# Designing a nanobody against copper resistance protein C

The target is copper resistance protein C from Skermanella aerolata, and the binder is a 117-residue nanobody.

Target sequence: MRGWIMALGLLAMIGLTGQAEAHAKLREASPAEGIVKSAPAEVIVTFTEALEPKFSKIEVTDSKGQRVDQGTAQAVPGEPARLAVALKPLAAGTYKVTWRVVSVDTHRSEGSYQFTVAP

Starting nanobody: QVQLQESGGGLVQPGGSLRLSCAASGSISNADSLGWYRQAPGKQREPVAISWGPDDTKYAEPVKGRFTISRDNAQNKVYLQMNSLKPEDTAVYYCWLRLRGARRPSWGQGTQVTVSS

Here is the predicted structure of the unmutated complex.
């Protein structure tokens, strides 16, 4: 136990005790996978454990592979397991959200999902 | 749990170089991840470099191109080469590693790096 274990202890309070391979998993996404009625202004993703946001990325691309997110994903204040990234105005179409995240325990997770903005 | 001890810190002028060493009490060949964090006075601890393998390393943006992590599995050591040091690099530097199967990393005691004229 080290003097700044209080910071590590805080991180441990967020993590799940007892998981043998506690990789951050996508728990919730806004927009969710599937068809959405209107173009979202941002993507907000929630994971099962706290993240290192400076080593974590969320990218959103259109059907041509072009980035439609507006820069680096930001931690949501007070919610260390949530990242948000702003989007450019979106046309109707299908978009891919790709994440590559690092948890505070240095485990990595990556994945993707799609959402479609209805015409 | 492996015990970790850093060395190589000290006082250096801006533009100088230091090489930090981290000695482990046991084998590091089965570490899933390892790296370096730092904590400057009055700031939260931040990652400097994380390695998940020989070609799988990420660096914090302020240190990219200036710092290089390496490891010696035979001697159970992790290194941080720090070049072109700036006053903003002043911090206590901690090495850490997470062994395969472990839920949490092991941390060293830290070594002070001071970059000042």
């Amino acid at each position: 136990m080290r003097g700044w274990i209080m910071a590590l202890g805080l991180l441990a309070m967020i993590g799940l005790t007892g998981q043998a391979e506690a990789h951050a998993k996508l728990r919730e996404a806004s927009p969710a996978e599937g068809i959405v009625k209107s173009a979202p202004a941002e993507v907000i993703v929630t994971f099962t454990e706290a993240l290192e946001p400076k080593f974590s990325k969320i990218e959103v691309t259109d059907s041509k592979g072009q980035r439609v997110d507006q820069g680096t994903a930001q931690a949501v204040p007070g919610e260390p397991a949530r990242l948000a990234v702003a989007l450019k105005p979106l046309a109707a179409g299908t978009y891919k959200v790709t994440w590559r995240v690092v948890s505070v325990d240095t485990h990595r997770s990556e994945g993707s999902y799609q959402f479609t903005v209805a015409p | 749990q492996v015990q970790l001890q850093e060395s190589g810190g000290g006082l250096v002028q801006p533009g100088g170089s230091l090489r930090l060493s981290c000695a482990a009490s046991g084998s590091i060949s089965n570490a899933d991840s390892l790296g370096w964090y730092r904590q400057a006075p009055g700031k939260q601890r931040e990652p400097v470099a994380i390695s998940w393998g020989p070609d799988d390393t990420k660096y914090a943006e302020p240190v990219k191109g200036r710092f290089t992590i390496s490891r010696d599995n035979a001697q159970n050591k992790v290194y941080l080469q720090m070049n072109s040091l700036k006053p903003e690099d002043t911090a206590v530097y901690y090495c850490w590693l997470r062994l395969r199967g472990a839920r949490r990393p092991s941390w060293g005691q830290g070594t002070q790096v001071t970059v000042s004229s």

The site on the target combines loop residues, notably Glu52, Lys54, Phe55 and Asp105, with the strand residues Val102, Thr106, His107 and Arg108. Numbering runs sequentially along each chain, with no antibody scheme. All structures and outcomes here are computed predictions, untested by experiment.

At the start, the binder's CDR3 loop uses Arg98 to hydrogen-bond with target Thr106, His107 and the Asp105 backbone. Binder Ser33 and Trp96 also meet Thr106. In CDR2, Trp52 lies against target Val102 and Arg108, and Asp56 forms a salt bridge with that arginine. Binder Pro47, Ile50, Lys58 and Ala60 surround target Phe55, while framework residues Tyr37 and Glu46 pair with target Glu52 and Lys54, respectively.

Each trial alters the best design so far, called the reference, and is compared with it.

Trial 1. Should the binder adopt asparagine in place of Asp56, lysine in place of Arg98 and phenylalanine in place of Gly101, the target is predicted to be held much more weakly. No reliable pose emerges. Asparagine lacks the charge that paired with target Arg108, lysine cannot reproduce arginine's spread of hydrogen bonds, and phenylalanine adds bulk where glycine grazed target Ala20. Any of these could contribute.

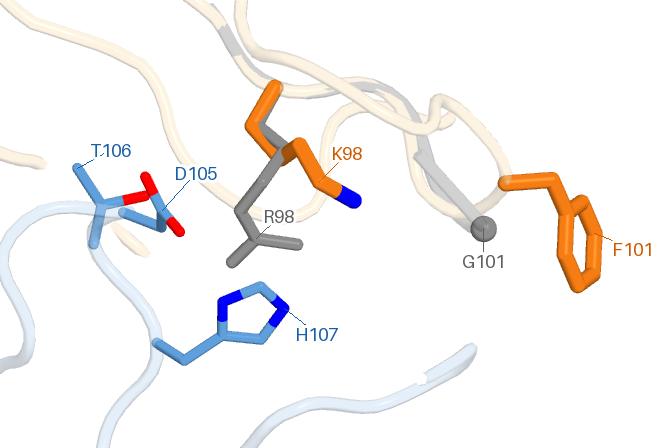
Lys98 and Phe101 laid onto the reference pose near target Asp105, Thr106 and His107, with old side chains gray, new ones orange and target residues blue. These views use one predicted model apiece and draw its polar contacts as dashes; the text counts only contacts that most of the models share.

Trial 2. When you put tyrosine in place of Ile50 and glutamate in place of Arg98, predicted affinity falls sharply. The variant cannot be placed with confidence. Tyrosine may crowd target Phe55, where isoleucine fitted, and glutamate brings a negative charge toward target Asp105, where arginine donated a hydrogen bond.

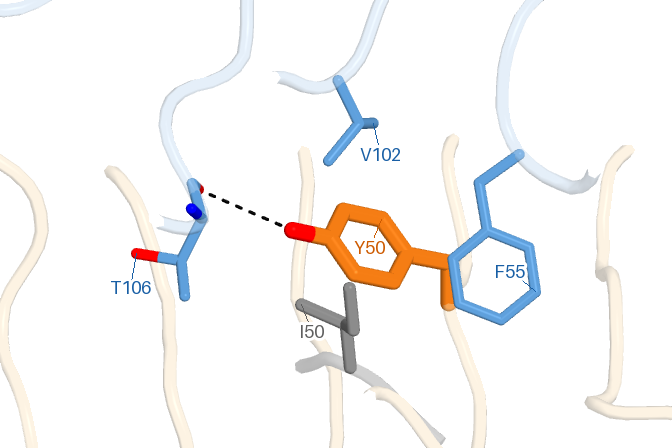
Tyrosine in place of Ile50, with target Phe55, Val102 and Thr106.

Trial 3. Swap in serine in place of Asp56 and arginine in place of Ala102, and the nanobody is predicted to bind about as well as the reference. The pose shifts, and Ser56 replaces the salt bridge to target Arg108 with a hydrogen bond. Arg102 brushes target His107, whereas alanine had no lasting contact. The salt bridge seems replaceable here, but neither substitution is kept.

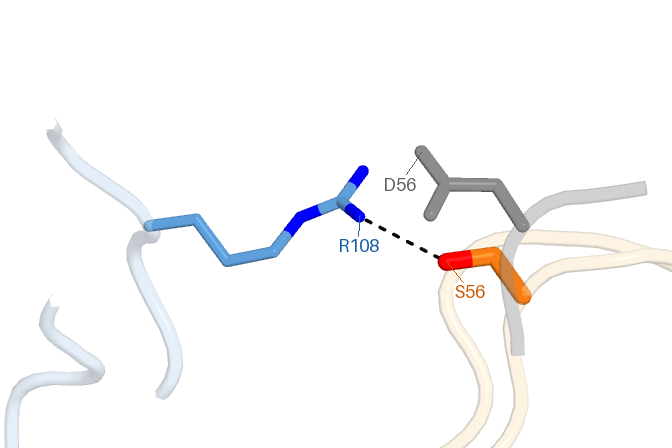
Serine in place of Asp56, with target Arg108.

Trial 4. With tryptophan in place of Asp56, serine in place of Arg98 and glutamine in place of Arg103, computed affinity turns out far lower. The new contacts are uncertain. Serine is probably too short to reach Arg98's partners, and tryptophan cannot form a salt bridge with target Arg108. Arg103, in CDR3, had only skimmed the target.

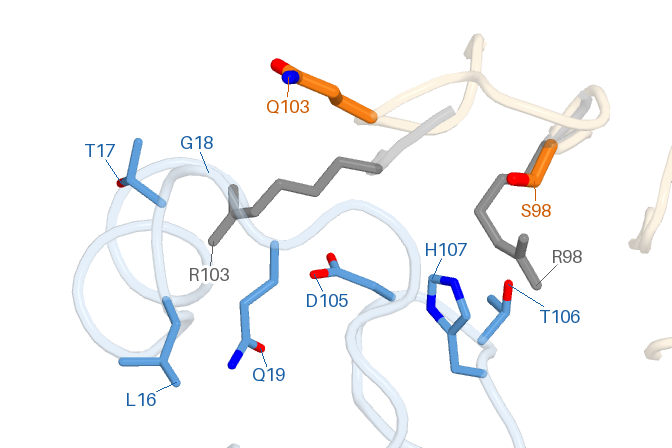
Gln103 and Ser98 laid onto the reference pose, with target Leu16 to Gln19 and Asp105 to His107.

Trial 5. It seems that threonine in place of Ile50, together with glutamate in place of Arg104, is very unfavorable to predicted binding. There is no dependable pose to inspect. Threonine offers target Phe55 less hydrophobic surface, which may matter. Arg104 only grazed target Leu11, so its contacts say little about reversing its charge.

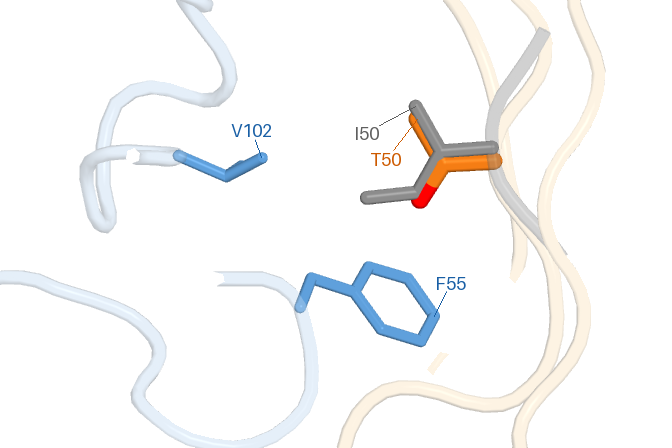
Threonine in place of Ile50, with target Phe55 and Val102.

Trial 6. For tyrosine in place of both Trp52 and Asp56, plus glutamine in place of Arg98, modelled affinity is badly compromised. The binder finds no clear position. It gives up the tryptophan that hydrogen-bonded to the target's Thr106 backbone, the charge facing target Arg108 and the arginine lying against target His107. Their effects cannot be separated.

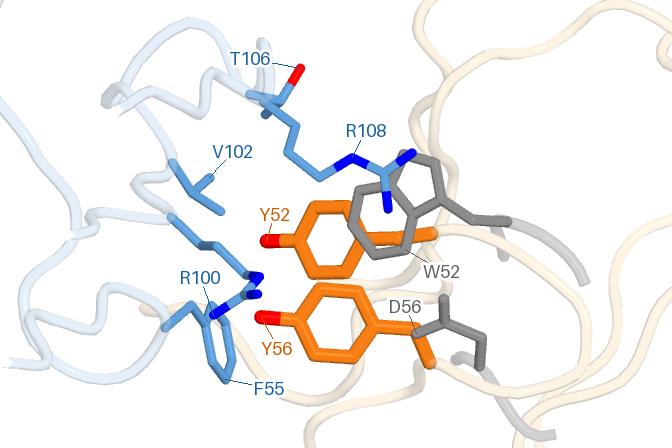
Tyrosines in place of Trp52 and Asp56, with target Phe55, Arg100, Val102, Thr106 and Arg108.

Trial 7. Should CDR2 take tyrosine in place of Asp56 and aspartate in place of Lys58, a much weaker hold is expected. The pose is unresolved. Lysine's long hydrocarbon stem rested on target Phe55, and a short, charged aspartate is probably a poor neighbor for that ring. Tyrosine also forfeits the salt bridge to target Arg108.

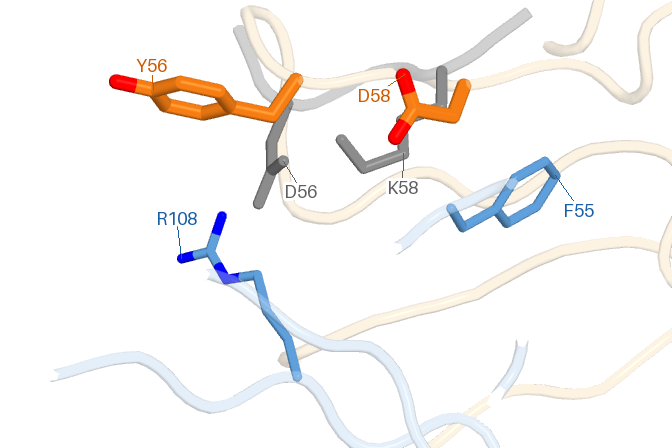
The new Asp58 and Tyr56, with target Phe55 and Arg108.

Trial 8. When you put proline in place of Ser33, phenylalanine in place of Trp52 and proline in place of Arg104, predicted affinity drops steeply. No trustworthy complex results. Phenylalanine keeps an aromatic ring for target Val102 and Arg108, but the side chains at 33 and 52 can no longer hydrogen-bond to target Thr106. The prolines may also distort CDR1 and CDR3.

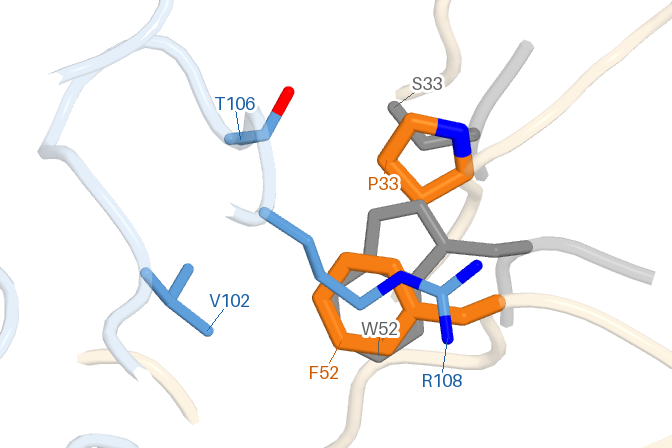
The new Phe52 and Pro33, with target Val102, Thr106 and Arg108.

Trial 9. Swap in lysine in place of both Arg98 and Arg103, and the nanobody ends up a weaker predicted binder. Its placement is uncertain even though its charge is unchanged. Since Arg103 touched the target only lightly, the likelier cause is losing Arg98's flat guanidinium group, which suits both hydrogen bonding and lying against target His107.

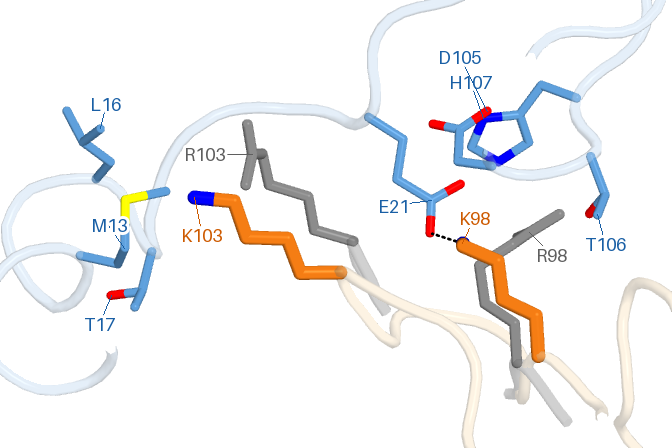
Lysines in place of Arg98 and Arg103, with target residues including Asp105, Thr106 and His107.

Trial 10. With leucine in place of Ile50, leucine in place of Arg98 and histidine in place of Gly101, modelled affinity turns out much lower. No convincing pose appears. The Leu98 side chain cannot hydrogen-bond, a plausible cause, although the altered branching beside target Phe55 and the added bulk at 101 may contribute.

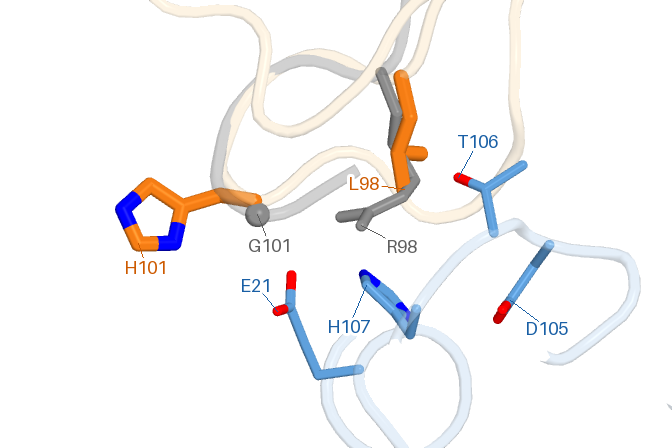
The new Leu98 and His101, with target Glu21, Asp105, Thr106 and His107.

Trial 11. It seems that phenylalanine in place of Trp52, together with isoleucine in place of Lys58, is favorable to predicted binding. Phe52 still lies against target Val102 and Arg108, without tryptophan's hydrogen bond. Ile58 meets target Phe55 with an uncharged side chain, plausibly a better match for the ring. The pose shifts: binder Arg98 gains a hydrogen bond to the target's Thr106 backbone, and the backbone of binder Arg103 bonds to His107. Binder Pro47 reaches target Lys54, while Ala60 leaves Phe55. Both substitutions carry forward in the new reference.

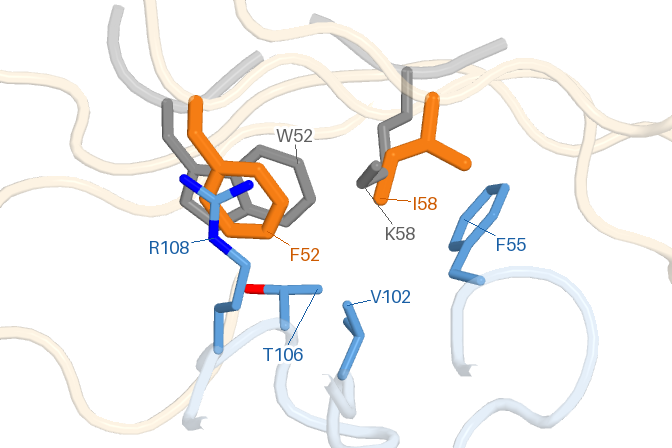
The new Phe52 and Ile58, with target Phe55, Val102, Thr106 and Arg108.

Trial 12. For proline in place of Ala102 and lysine in place of Arg103, computed affinity is severely compromised. The variant has no reliable pose. Ala102 only brushed target His107, and Arg103 bonded to it through backbone atoms that lysine also has. Proline may therefore be bending CDR3 out of position, though it is not tested alone.

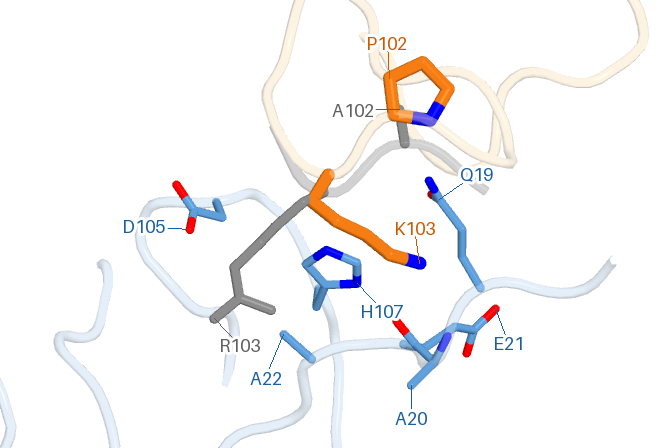
Lys103 and Pro102 laid onto the reference pose, with target Gln19 to Ala22, Asp105 and His107.

Trial 13. Should the binder adopt proline in place of both Ile58 and Arg98, plus glycine in place of Arg103, the modelled hold will be far weaker. Pro58 still meets target Phe55, but Pro98 merely grazes target Asp105 and Thr106, and Gly103 loses the backbone bond to His107. In the shifted pose, binder Asp32 reaches His107 and Tyr37 reaches Thr106. These gains apparently cannot replace the CDR3 hydrogen bonds.

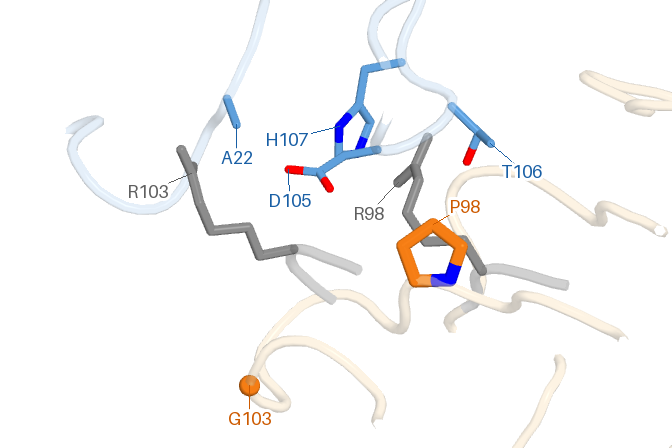
The new Pro98 and Gly103, with target Ala22, Asp105, Thr106 and His107.

Trial 14. When you put phenylalanine in place of Ser33 and tyrosine in place of Gly101, expected affinity falls a long way. The complex is poorly defined. Ser33 sat close enough to hydrogen-bond with target Thr106, so a large ring may not fit. Gly101 had no lasting contact, but its flexibility could matter to CDR3.

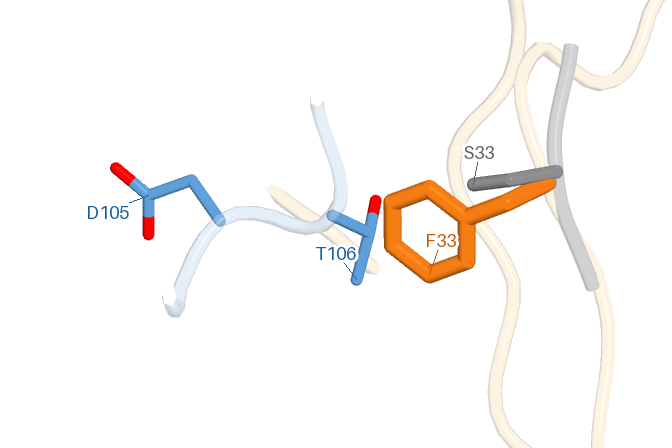
Phenylalanine in place of Ser33, laid onto the reference pose with target Asp105 and Thr106.

Trial 15. Swap in leucine in place of Ile58, arginine in place of Ala102 and proline in place of Arg104, and the nanobody ends up a much weaker predicted binder. Leu58 stays against target Phe55, but neither Arg102 nor Pro104 keeps a stable contact. The reference's salt bridge from Arg104 to target Asp105 disappears, as does the backbone bond from Arg103 to target His107. A proline-induced change in loop shape could explain this.

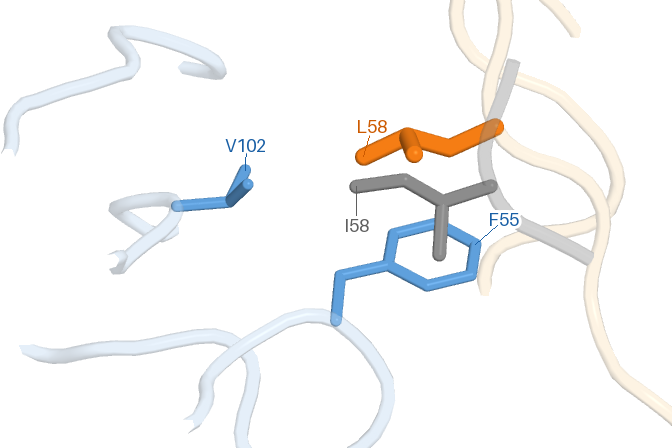
Leucine in place of Ile58, with target Phe55 and Val102.

Trial 16. With alanine in place of Ser33, asparagine in place of Trp96 and threonine in place of Arg104, predicted affinity turns out much higher. Ala33 nestles against target Thr106 where serine hydrogen-bonded, and Asn96 only skims that threonine where tryptophan pressed against it. Thr104 rests on target Asp105 without a salt bridge. Binder Ala60 returns to target Phe55, while Tyr37 and Pro47 let go of target Glu52 and Lys54, respectively. The contacts alone do not explain so large a gain, though less crowding around Thr106 is one possibility. This variant becomes the reference, with all three substitutions.

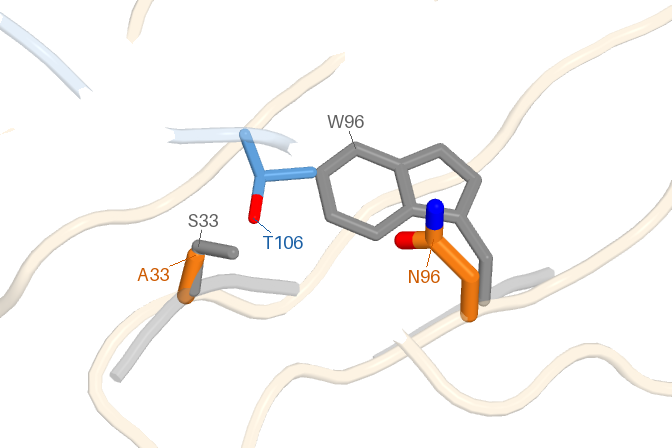
The new Ala33 and Asn96, with target Thr106.

Trial 17. It seems that methionine in place of Phe52, together with histidine in place of Arg103, is unfavorable to modelled binding. His103 preserves the backbone bond to target His107. Met52 keeps contact with target Arg108 but loses Val102, suggesting that an aromatic ring spans this patch better than a flexible chain.

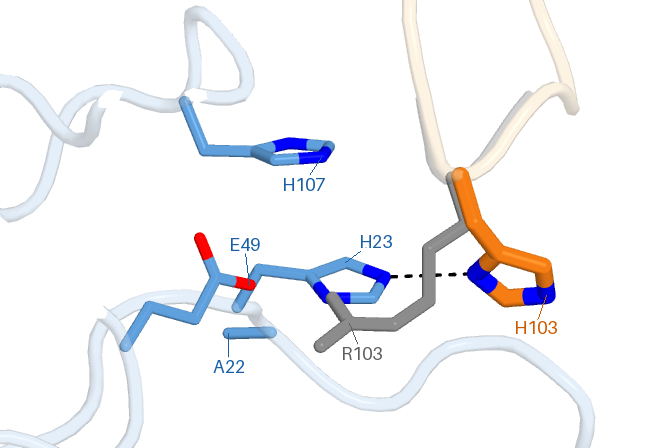
Histidine in place of Arg103, with target Ala22, His23, Glu49 and His107.

Trial 18. For tyrosine in place of Ile50, serine in place of Asp56 and glutamate in place of Arg98, expected affinity is heavily compromised. No pose can be trusted. Ser56 was tolerated in trial 3, whereas the other substitutions repeat trial 2. That points toward crowding at target Phe55, the loss of Arg98's hydrogen bonds, or both.

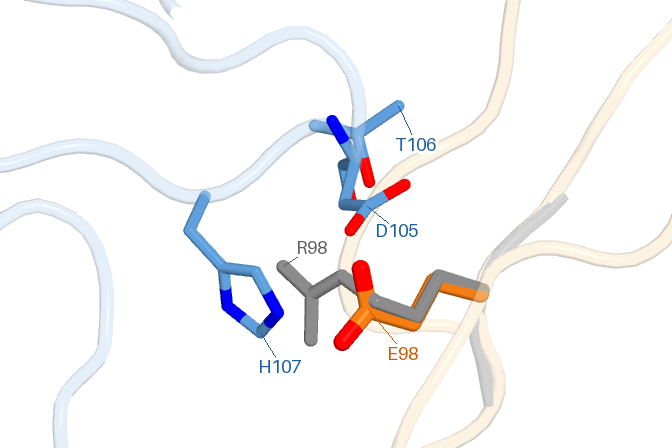
Glutamate in place of Arg98, laid onto the reference pose with target Asp105, Thr106 and His107.

Trial 19. Should CDR2 take methionine in place of Ile50, aspartate in place of Phe52 and tryptophan in place of Asp56, the target is predicted to be held far more weakly. The acid and the ring trade roles: Asp52 forms the salt bridge to target Arg108, while Trp56 lies against target Val102 and Arg108. Met50 touches target Phe55, Val102 and Thr106, and binder Glu46 pairs again with Lys54. These plentiful contacts do not explain the loss, although placing a charge near hydrophobic Val102 may be costly.

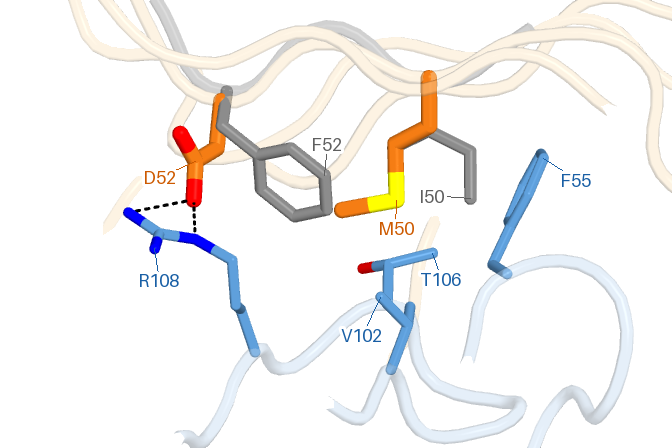
The new Met50 and Asp52, with target Phe55, Val102, Thr106 and Arg108.

The best design overall comes from trial 16 and is predicted to bind far better than the start, with a confidently modelled interface. It combines Phe52 and Ile58 from trial 11 with Ala33, Asn96 and Thr104.

Final nanobody: QVQLQESGGGLVQPGGSLRLSCAASGSISNADALGWYRQAPGKQREPVAISFGPDDTIYAEPVKGRFTISRDNAQNKVYLQMNSLKPEDTAVYYCNLRLRGARTPSWGQGTQVTVSS

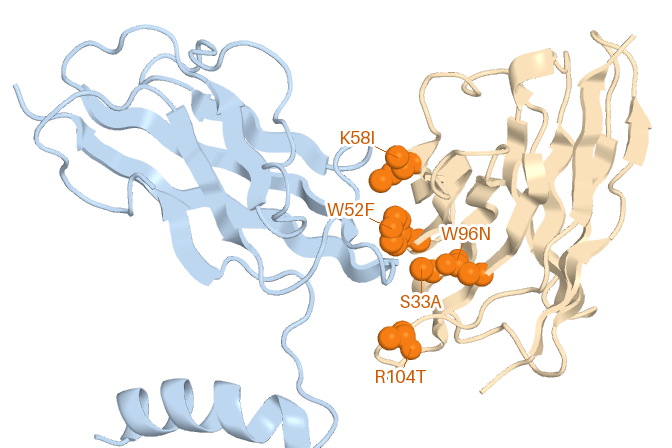
The whole final complex, with the target pale blue, the binder pale orange and side chains that differ from the start as orange spheres.

For this target, the predictions favor arginine at binder position 98, where it hydrogen-bonds to target Asp105 and Thr106 and lies against His107. Every variant replacing it fares worse, even with lysine, although each carries other substitutions. Further along CDR3, the backbone of position 103 bonds to His107, while binder Thr104 and Pro105 rest on Asp105.

Around target Phe55, they favor a nonpolar cradle of binder Pro47, Ile50, Ile58 and Ala60. Target Val102 and Arg108 are best served by phenylalanine at binder position 52, with aspartate, or perhaps serine, at 56 as a polar partner for the arginine. Beside target Thr106, the preferred combination is compact, with alanine at 33 and asparagine at 96, though these share the credit with Thr104.

Because substitutions always come in groups, the warnings are inferences. The predictions argue against replacing Ile50 or Arg98, against acids at 52 or 58, against bulky rings at 33, 56 or 101, and against new prolines in the binding loops.